A tyrosine sits in a loop on the surface of archease, offering a binder both a broad aromatic ring and a hydroxyl group. Archease is the target here, and the binder is a 79-residue miniprotein with two helices joined by a long loop.

Target sequence: MMPAFETFEHGADVGVRGFGNTLEEAFANGAKAMFSVMVDIERVEAKDTFEIECSSYDLETLFVEWLNRLLTLAGTERVVFSEFRVHIKDYNLKALALGERFDPKRHEPSVEVKGATYSMLKVEKKNHQFMAQCVVDV

Starting binder: RRRLTRRERERRREIERRLPDIFDELKKRIVDRVFEENGLEPPEDEAMSVEPPPPVQELRRIHERLNRIQMALVRLLLR

Predicted complex (target, then binder):
């Protein structure tokens, strides 16, 4: 049985990993993993919708662009996200990120993610399932 | 006087919203240059090709450095 996402230890930082039956699902769940490091994602209501687009030249760098674009958007809009709807064609990503304004009293913040990195970066398909992972700086 | 005025806050938010676009443009220019230096045609803008990117390890290293700079700037502006 495969979880939707998980985190793993990497020194003083944290690894994030998303799984899915599609590439888009793995990217969405990788983002869920990252936000679960920062807040109690189950306390985040998916009531506001934000559009994101990004592109790259391969799937692994696209995953890093995806996560860093989400961190930028969350910071500039002062929101946290709990749900993601991702579409990928070639190396172009379009998505909806769903969440709400950050509430430090209700969302139970933990650590800040400063950025997604290229450390342990991997996007692969194994046994008919997709996986996307990298280390995020905290 | 250490606090930003309303006009200064609005300008700061505008810059923050534009950072991703600025870096997308820089990354595109670098991609185009790497393709040209290897005797290849640069990819079209929004149709960043169905074909695999060229096997240029230098391109990945450059993008990694640009991403680090971009995230450092985002964090600086959000403080």

That tyrosine is the target's Y118. Each mutant below is built on, and compared with, the baseline, meaning the best design so far. All structures and outcomes come from a structural model, so they are plausible predictions that no experiment has checked.

## Mutant 1: H63N/M71R

Problem: What happens when helix 2 trades a histidine for asparagine and a methionine for arginine?

Solution: The pair is expected to hurt. Neither the starting binder nor this mutant can be placed reliably on the target, so contacts cannot say why.

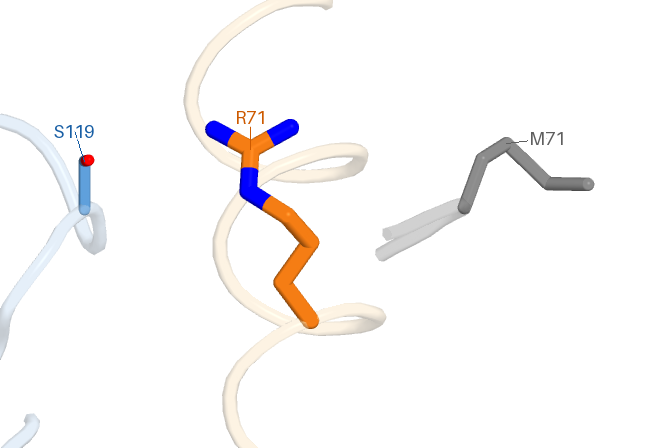
M71R near target S119, with the old binder laid onto the new pose; the old side chain is gray, the new one orange and target residues blue. Each close-up shows one of several predicted models, with close polar atoms joined by dashes; a bond that most other predictions lack is treated as absent in the text.

## Mutant 2: E51F/P53V/E64F

Problem: How do phenylalanine and valine in the loop fare, together with another phenylalanine in helix 2?

Solution: Predicted affinity is lower. Replacing two acids with aromatic rings adds hydrophobic surface, but the binder still has no clear docking position.

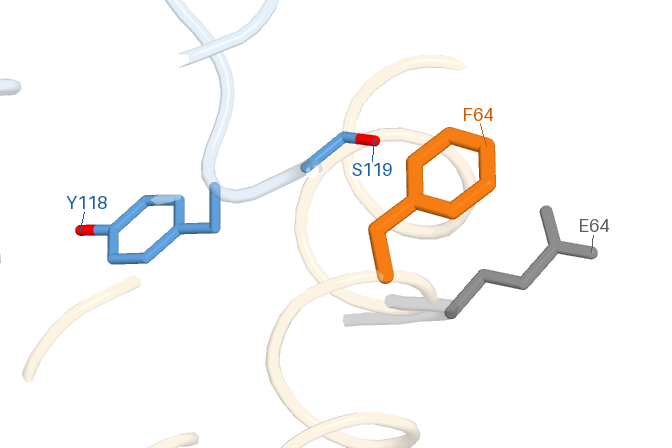
E64F with target Y118 and S119, the old binder overlaid on the new pose.

## Mutant 3: E46Q/N67D

Problem: What if a negative charge leaves the loop and another appears in helix 2?

Solution: This mutant underperforms in silico. Both swaps roughly preserve side-chain size, and without a dependable complex the cause stays open.

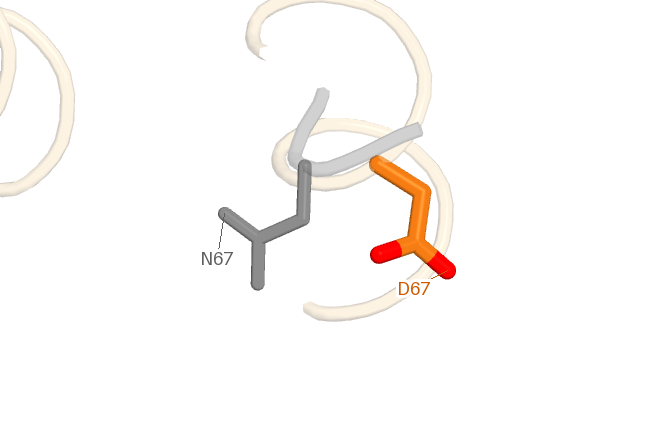
N67D, the old binder overlaid on the new pose, with no target residue close enough to draw.

## Mutant 4: D24W/M48Q/R60T

Problem: What comes of a bulky tryptophan in helix 1, a polar glutamine in the loop and a short threonine in helix 2?

Solution: Together they are expected to reduce affinity. The binder's placement remains uncertain, and no single mutation can be blamed.

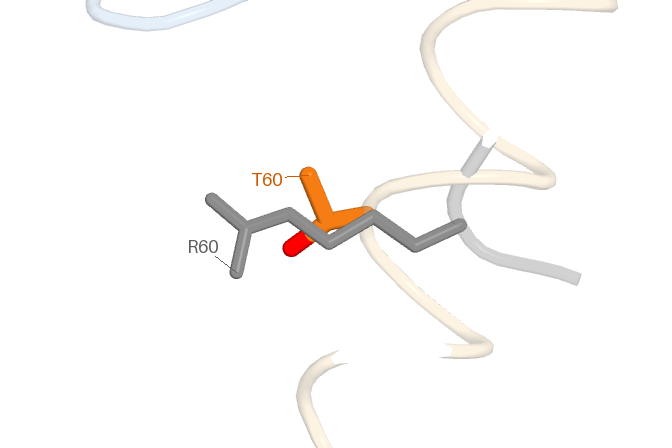
R60T, the old binder overlaid on the new pose, with no target residue in range.

## Mutant 5: R75Q/L78E

Problem: How does the end of helix 2 respond to losing a positive charge and gaining a negative one?

Solution: Predicted affinity is lower than the baseline's. There is no trustworthy interface from which to read a reason.

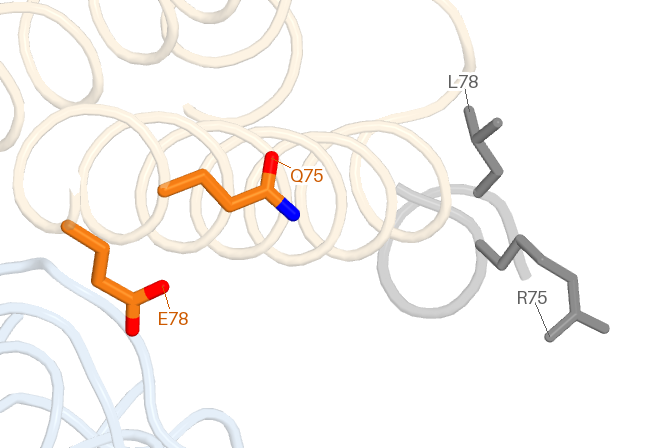
R75Q and L78E, the old binder overlaid on the new pose, with no target residue nearby.

## Mutant 6: R75D/L78I

Problem: At the same positions, what about reversing the charge at 75 while keeping 78 hydrophobic?

Solution: This version is also expected to hurt. Its docking is unresolved too, and the starting binder remains the baseline.

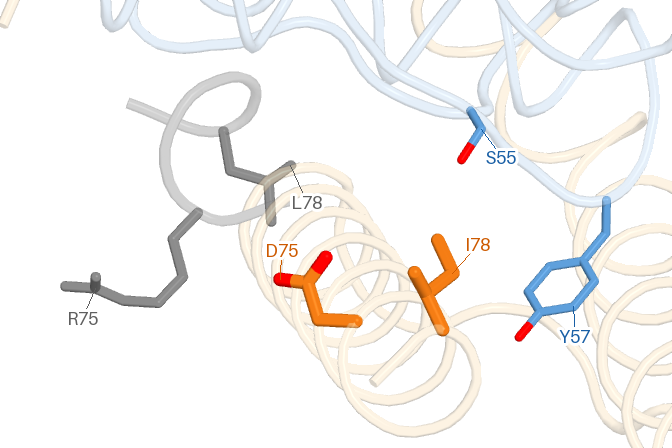
R75D and L78I with target S55 and Y57, the old binder overlaid on the new pose.

## Mutant 7: S49G

Problem: What does removing one small side chain from the loop do?

Solution: Predicted affinity is far higher, and S49G enters the baseline. The binder now docks in a well-defined way, although G49 only grazes target E60 and V123. Such light contact hardly explains the gain. Glycine may permit a backbone turn, or a close approach, that serine disfavors.

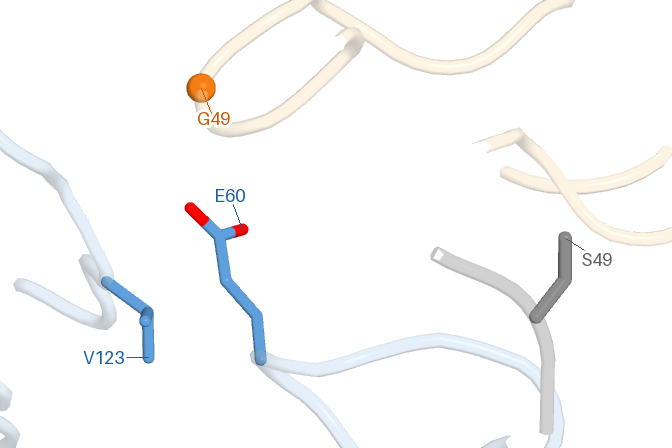
S49G with target E60 and V123, the old binder overlaid on the new pose.

## Mutant 8: R60L/H63F

Problem: What if two polar residues, a turn apart on helix 2, become hydrophobic?

Solution: The pair is expected to hurt badly. In the baseline, R60 forms salt bridges with target D58 and E60 and rests against target T61 and Y118, while H63 touches target Y57 and Y118. The mutant no longer docks reliably. Leucine cannot pair with those acids, a plausible cause, though H63F may contribute.

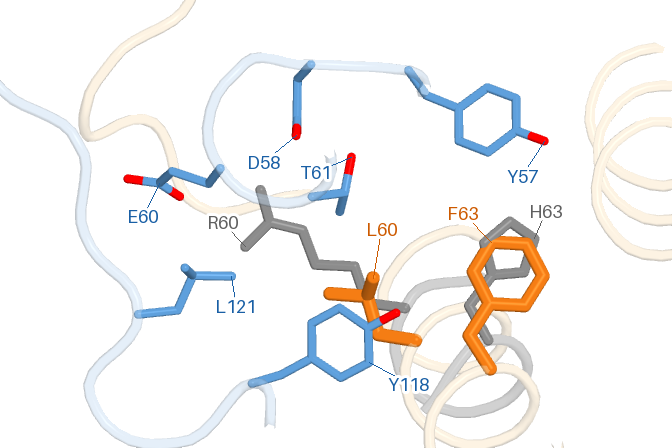
R60L and H63F among target Y57, D58, E60, T61, Y118 and L121.

## Mutant 9: K27V/E64W

Problem: How does the binder fare with valine replacing a helix 1 lysine and tryptophan replacing a helix 2 glutamate?

Solution: It underperforms in silico by a wide margin. Before the change, K27 pairs with target E65 and E64 lies against target Y118. Afterward, the binder's position is uncertain. Either the lost charge pair or the extra bulk could be responsible.

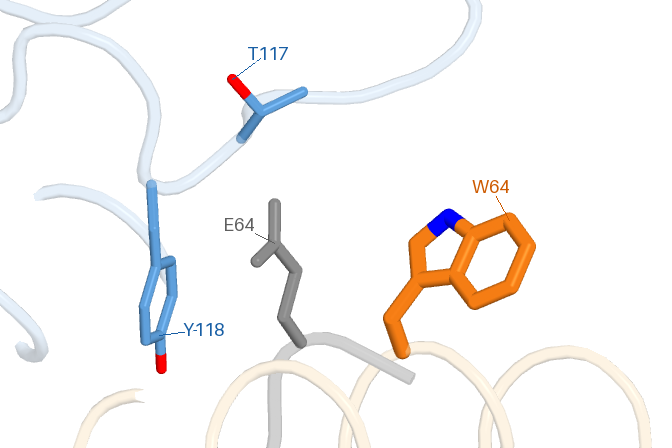
E64W with target T117 and Y118, the mutant overlaid on the earlier design's pose.

## Mutant 10: P42Y/R75E

Problem: What follows from a tyrosine in the loop and a charge reversal late in helix 2?

Solution: Predicted affinity is much lower. Binder position 42 shifts from target Y91 to Y57. R75 lies along target K114, whereas E75 finds no lasting partner, and the binder's M71 and V74 lose their packing against target N68 and T72. New contacts, from D21 to target R69 and V56 to target Y57, apparently cannot offset a loosened helix 2.

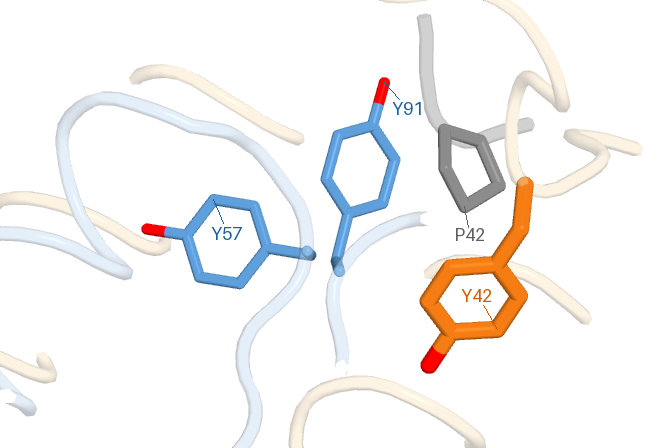
P42Y with target Y57 and Y91.

## Mutant 11: V31K/D45P

Problem: What follows from a lysine in helix 1 and a proline in the loop?

Solution: The pair is expected to enhance affinity greatly, and both join S49G in the baseline. K31 leans on target Y57, as valine does. P45 settles against target Y91, which aspartate only brushes, while M48 loses contact with target K125. Proline may stiffen the loop and suit the aromatic ring, but neither mutation is tested alone.

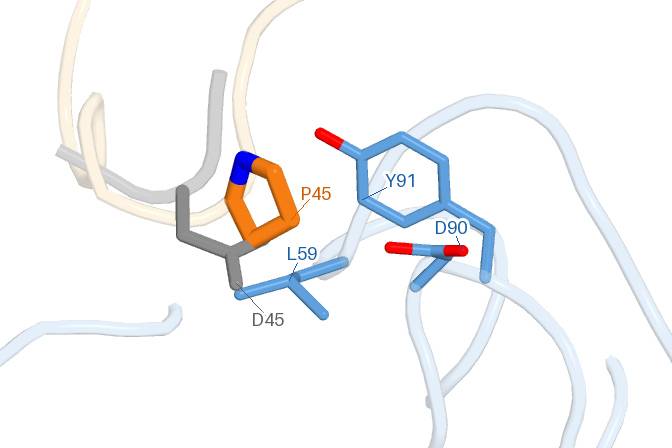
D45P with target L59, D90 and Y91.

## Mutant 12: E44R/M48L/M71K

Problem: What happens with arginine and leucine in the loop, plus lysine in helix 2?

Solution: This mutant strongly underperforms in silico. Where E44 skims target Y91, R44 makes a backbone hydrogen bond to it. L48 keeps methionine's contacts with target L59 and E124 but misses F130. K71 trades packing against target N68 and L71 for a hydrogen bond to N68 and contact with K114 and G115.

The binder's V74 and L78 also leave target T72 and G75, and its R13 nears target R78. Lost packing and crowded positive charges may both contribute.

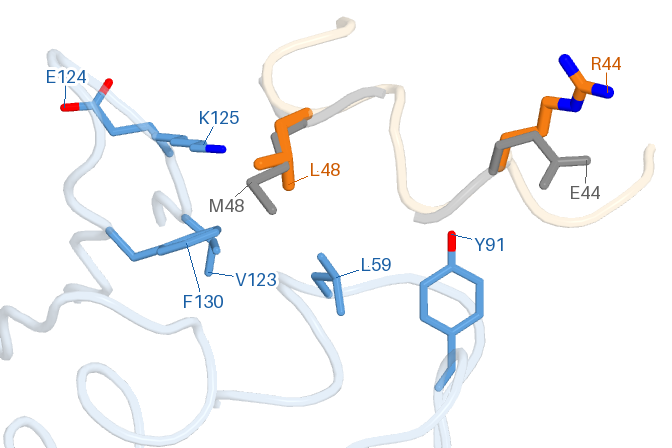
M48L and E44R with target L59, Y91, V123, E124, K125 and F130.

## Mutant 13: K31M/E64W

Problem: How does the helix 2 tryptophan fare when paired with a methionine in helix 1?

Solution: The combination is expected to reduce affinity sharply. M31 retains the contact with target Y57. W64 touches target T117 and Y118, but glutamate's hydrogen bond to the Y118 backbone disappears, as does the binder's H63 contact with that tyrosine. This points toward E64W, although it is never isolated.

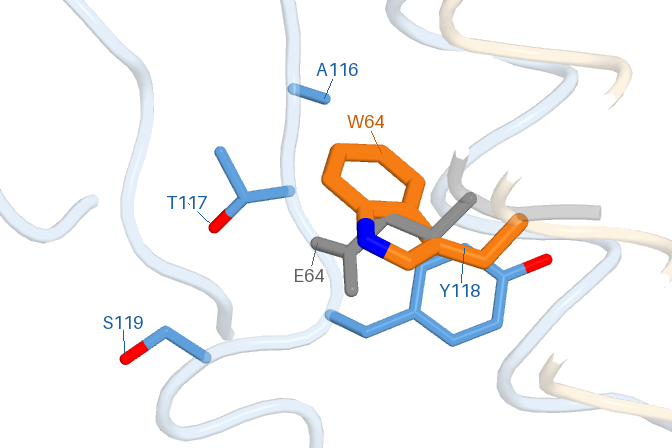
E64W with target A116, T117, Y118 and S119.

## Mutant 14: E44P

Problem: What does another loop proline do, directly before P45?

Solution: Predicted affinity is essentially unchanged, so the baseline stays. Glutamate and proline both just skim target Y91, and M48 regains contact with target K125 without evident benefit.

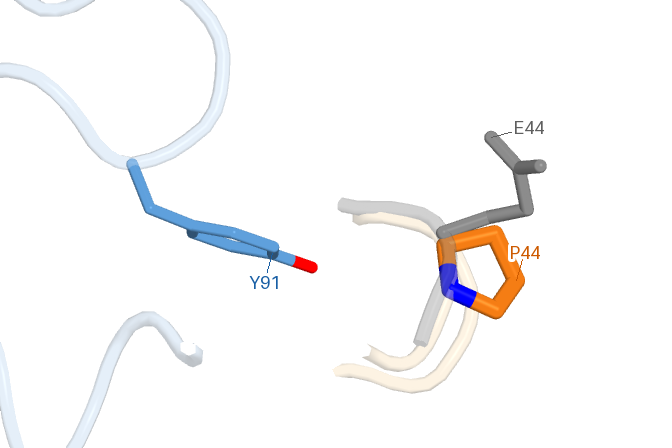
E44P beside target Y91.

## Mutant 15: K27A/H63M

Problem: What if a helix 1 lysine shrinks to alanine and the helix 2 histidine becomes methionine?

Solution: These mutations are expected to hurt considerably. A27 loses the salt bridge to target E65. M63 keeps contact with target Y118 and adds Y57, but E64 loses its hydrogen bond to the Y118 backbone, and the binder's P42 and P43 lift off target Y91 and D58. The losses seem to outweigh new hydrogen bonds from N67 to target N68 and the A116 backbone.

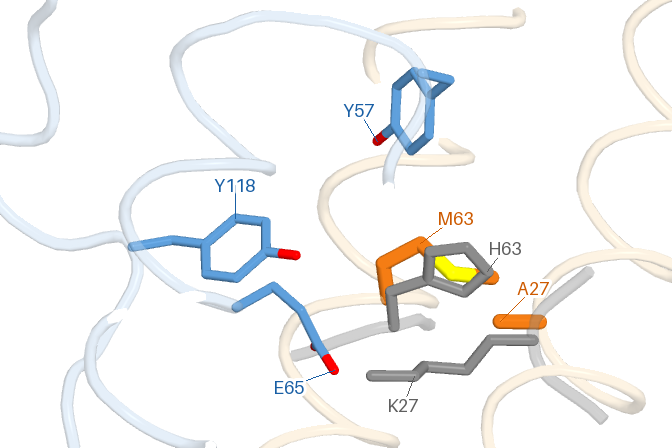
H63M and K27A with target Y57, E65 and Y118.

## Mutant 16: P42L/E44D

Problem: How does the loop take a leucine in place of proline, along with a shorter acid?

Solution: It performs about like the baseline in silico and is not kept. L42 holds target Y91 and reaches Y57, while D44 stays at the fringe of Y91. The binder's P43 and H63 gain packing with target Y91 and Y57, respectively. Extra contacts need not raise predicted affinity.

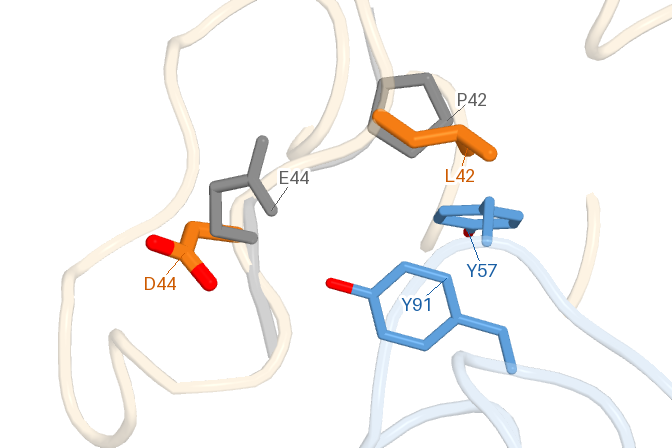
P42L and E44D with target Y57 and Y91.

## Mutant 17: D24W/M48N/M71H

Problem: What comes of tryptophan in helix 1, asparagine in the loop and histidine in helix 2?

Solution: Predicted affinity holds roughly level, and the baseline stands. D24 pairs with target R69 but sits near the like-charged E65; W24 instead rests on target S55 and S56. N48 gives up target E124 and F130, stays against L59, and hydrogen bonds to its backbone and to Y91. H71 swaps target L71 for G115 and adds a hydrogen bond to N68.

Elsewhere, R17 pairs with target E77, P20 engages target R69 and T72, and V74 leaves T72. Gains and losses may simply cancel.

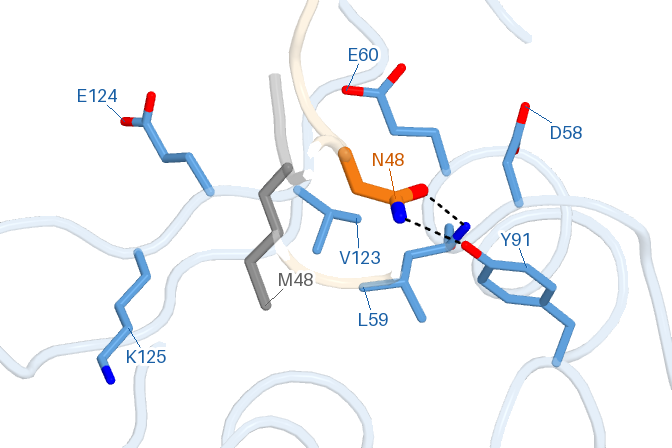
M48N with target D58, L59, E60, Y91, V123, E124 and K125.

## Mutant 18: E16A/D24A/E44P

Problem: What if two acids in helix 1 become alanine and one in the loop becomes proline?

Solution: This mutant outperforms the baseline in silico and replaces it. E16 has no stable partner, while A16 lightly touches target T72 and T76. A24 gives up the salt bridge to target R69 but removes a negative charge beside target E65. P44 still only brushes target Y91. The binder's R13 and R17 now meet target T76, and R17 pairs with target E77.

Since E44P alone is neutral, the alanines probably matter more, perhaps by easing repulsion and favoring the helix.

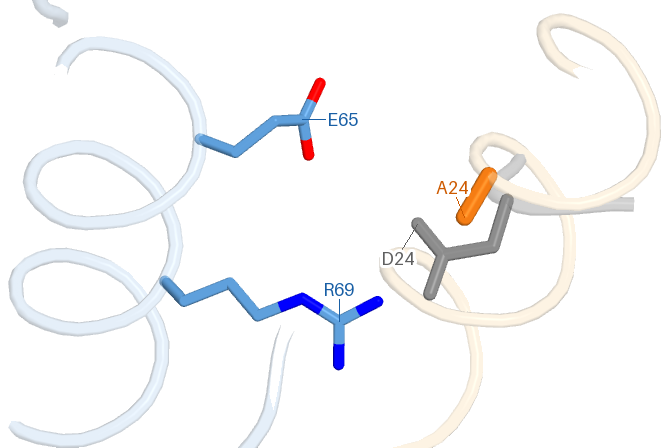
D24A with target E65 and R69.

## What archease wants from a binder

The best design is mutant 18, which carries E16A/D24A/V31K/E44P/D45P/S49G. Its interface is confidently modelled, and its predicted affinity is far higher than the starting binder's.

Final binder: RRRLTRRERERRREIARRLPDIFAELKKRIKDRVFEENGLEPPPPEAMGVEPPPPVQELRRIHERLNRIQMALVRLLLR

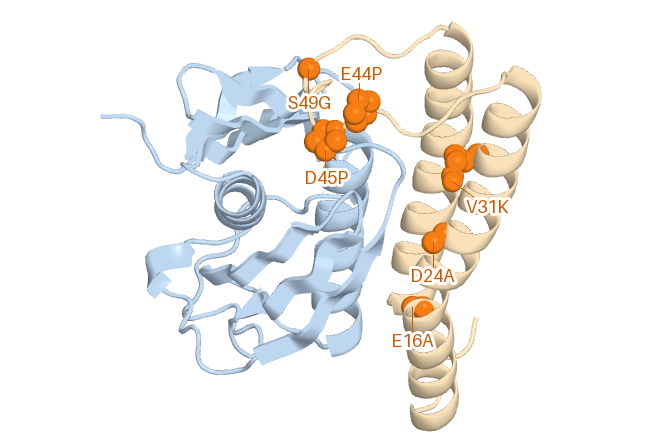
The whole final complex, with the target pale blue, the binder pale orange and side chains that differ from the start as orange spheres.

In the binder's loop, the predictions favor glycine at 49, the only large gain traced to a single mutation. They also favor proline at 45 against target Y91, introduced together with lysine at 31 against target Y57. M48 covers the patch around target L59 and F130, although a hydrogen-bonding asparagine is tolerated in one combination.

On helix 1, the predictions favor positive side chains facing the target's acids, with K27 at target E65 and R17 at target E77. Small, neutral residues suit positions 16 and 24.

On helix 2, they favor R60 bridging target D58 and E60, with H63 and E64 against target Y118 and E64 hydrogen bonding to its backbone. Farther along, the hydrophobic M71, V74 and L78 follow the target helix from N68 to T76, and R75 pairs with target E112.

The changes to avoid are hydrophobic replacements at binder positions 27, 60 and 63, aromatic rings at 64 and acids at 75. Every mutant carrying one underperforms in silico, though always alongside other mutations. Even beside the aromatic ring of target Y118, the predictions favor side chains that combine packing with polar chemistry.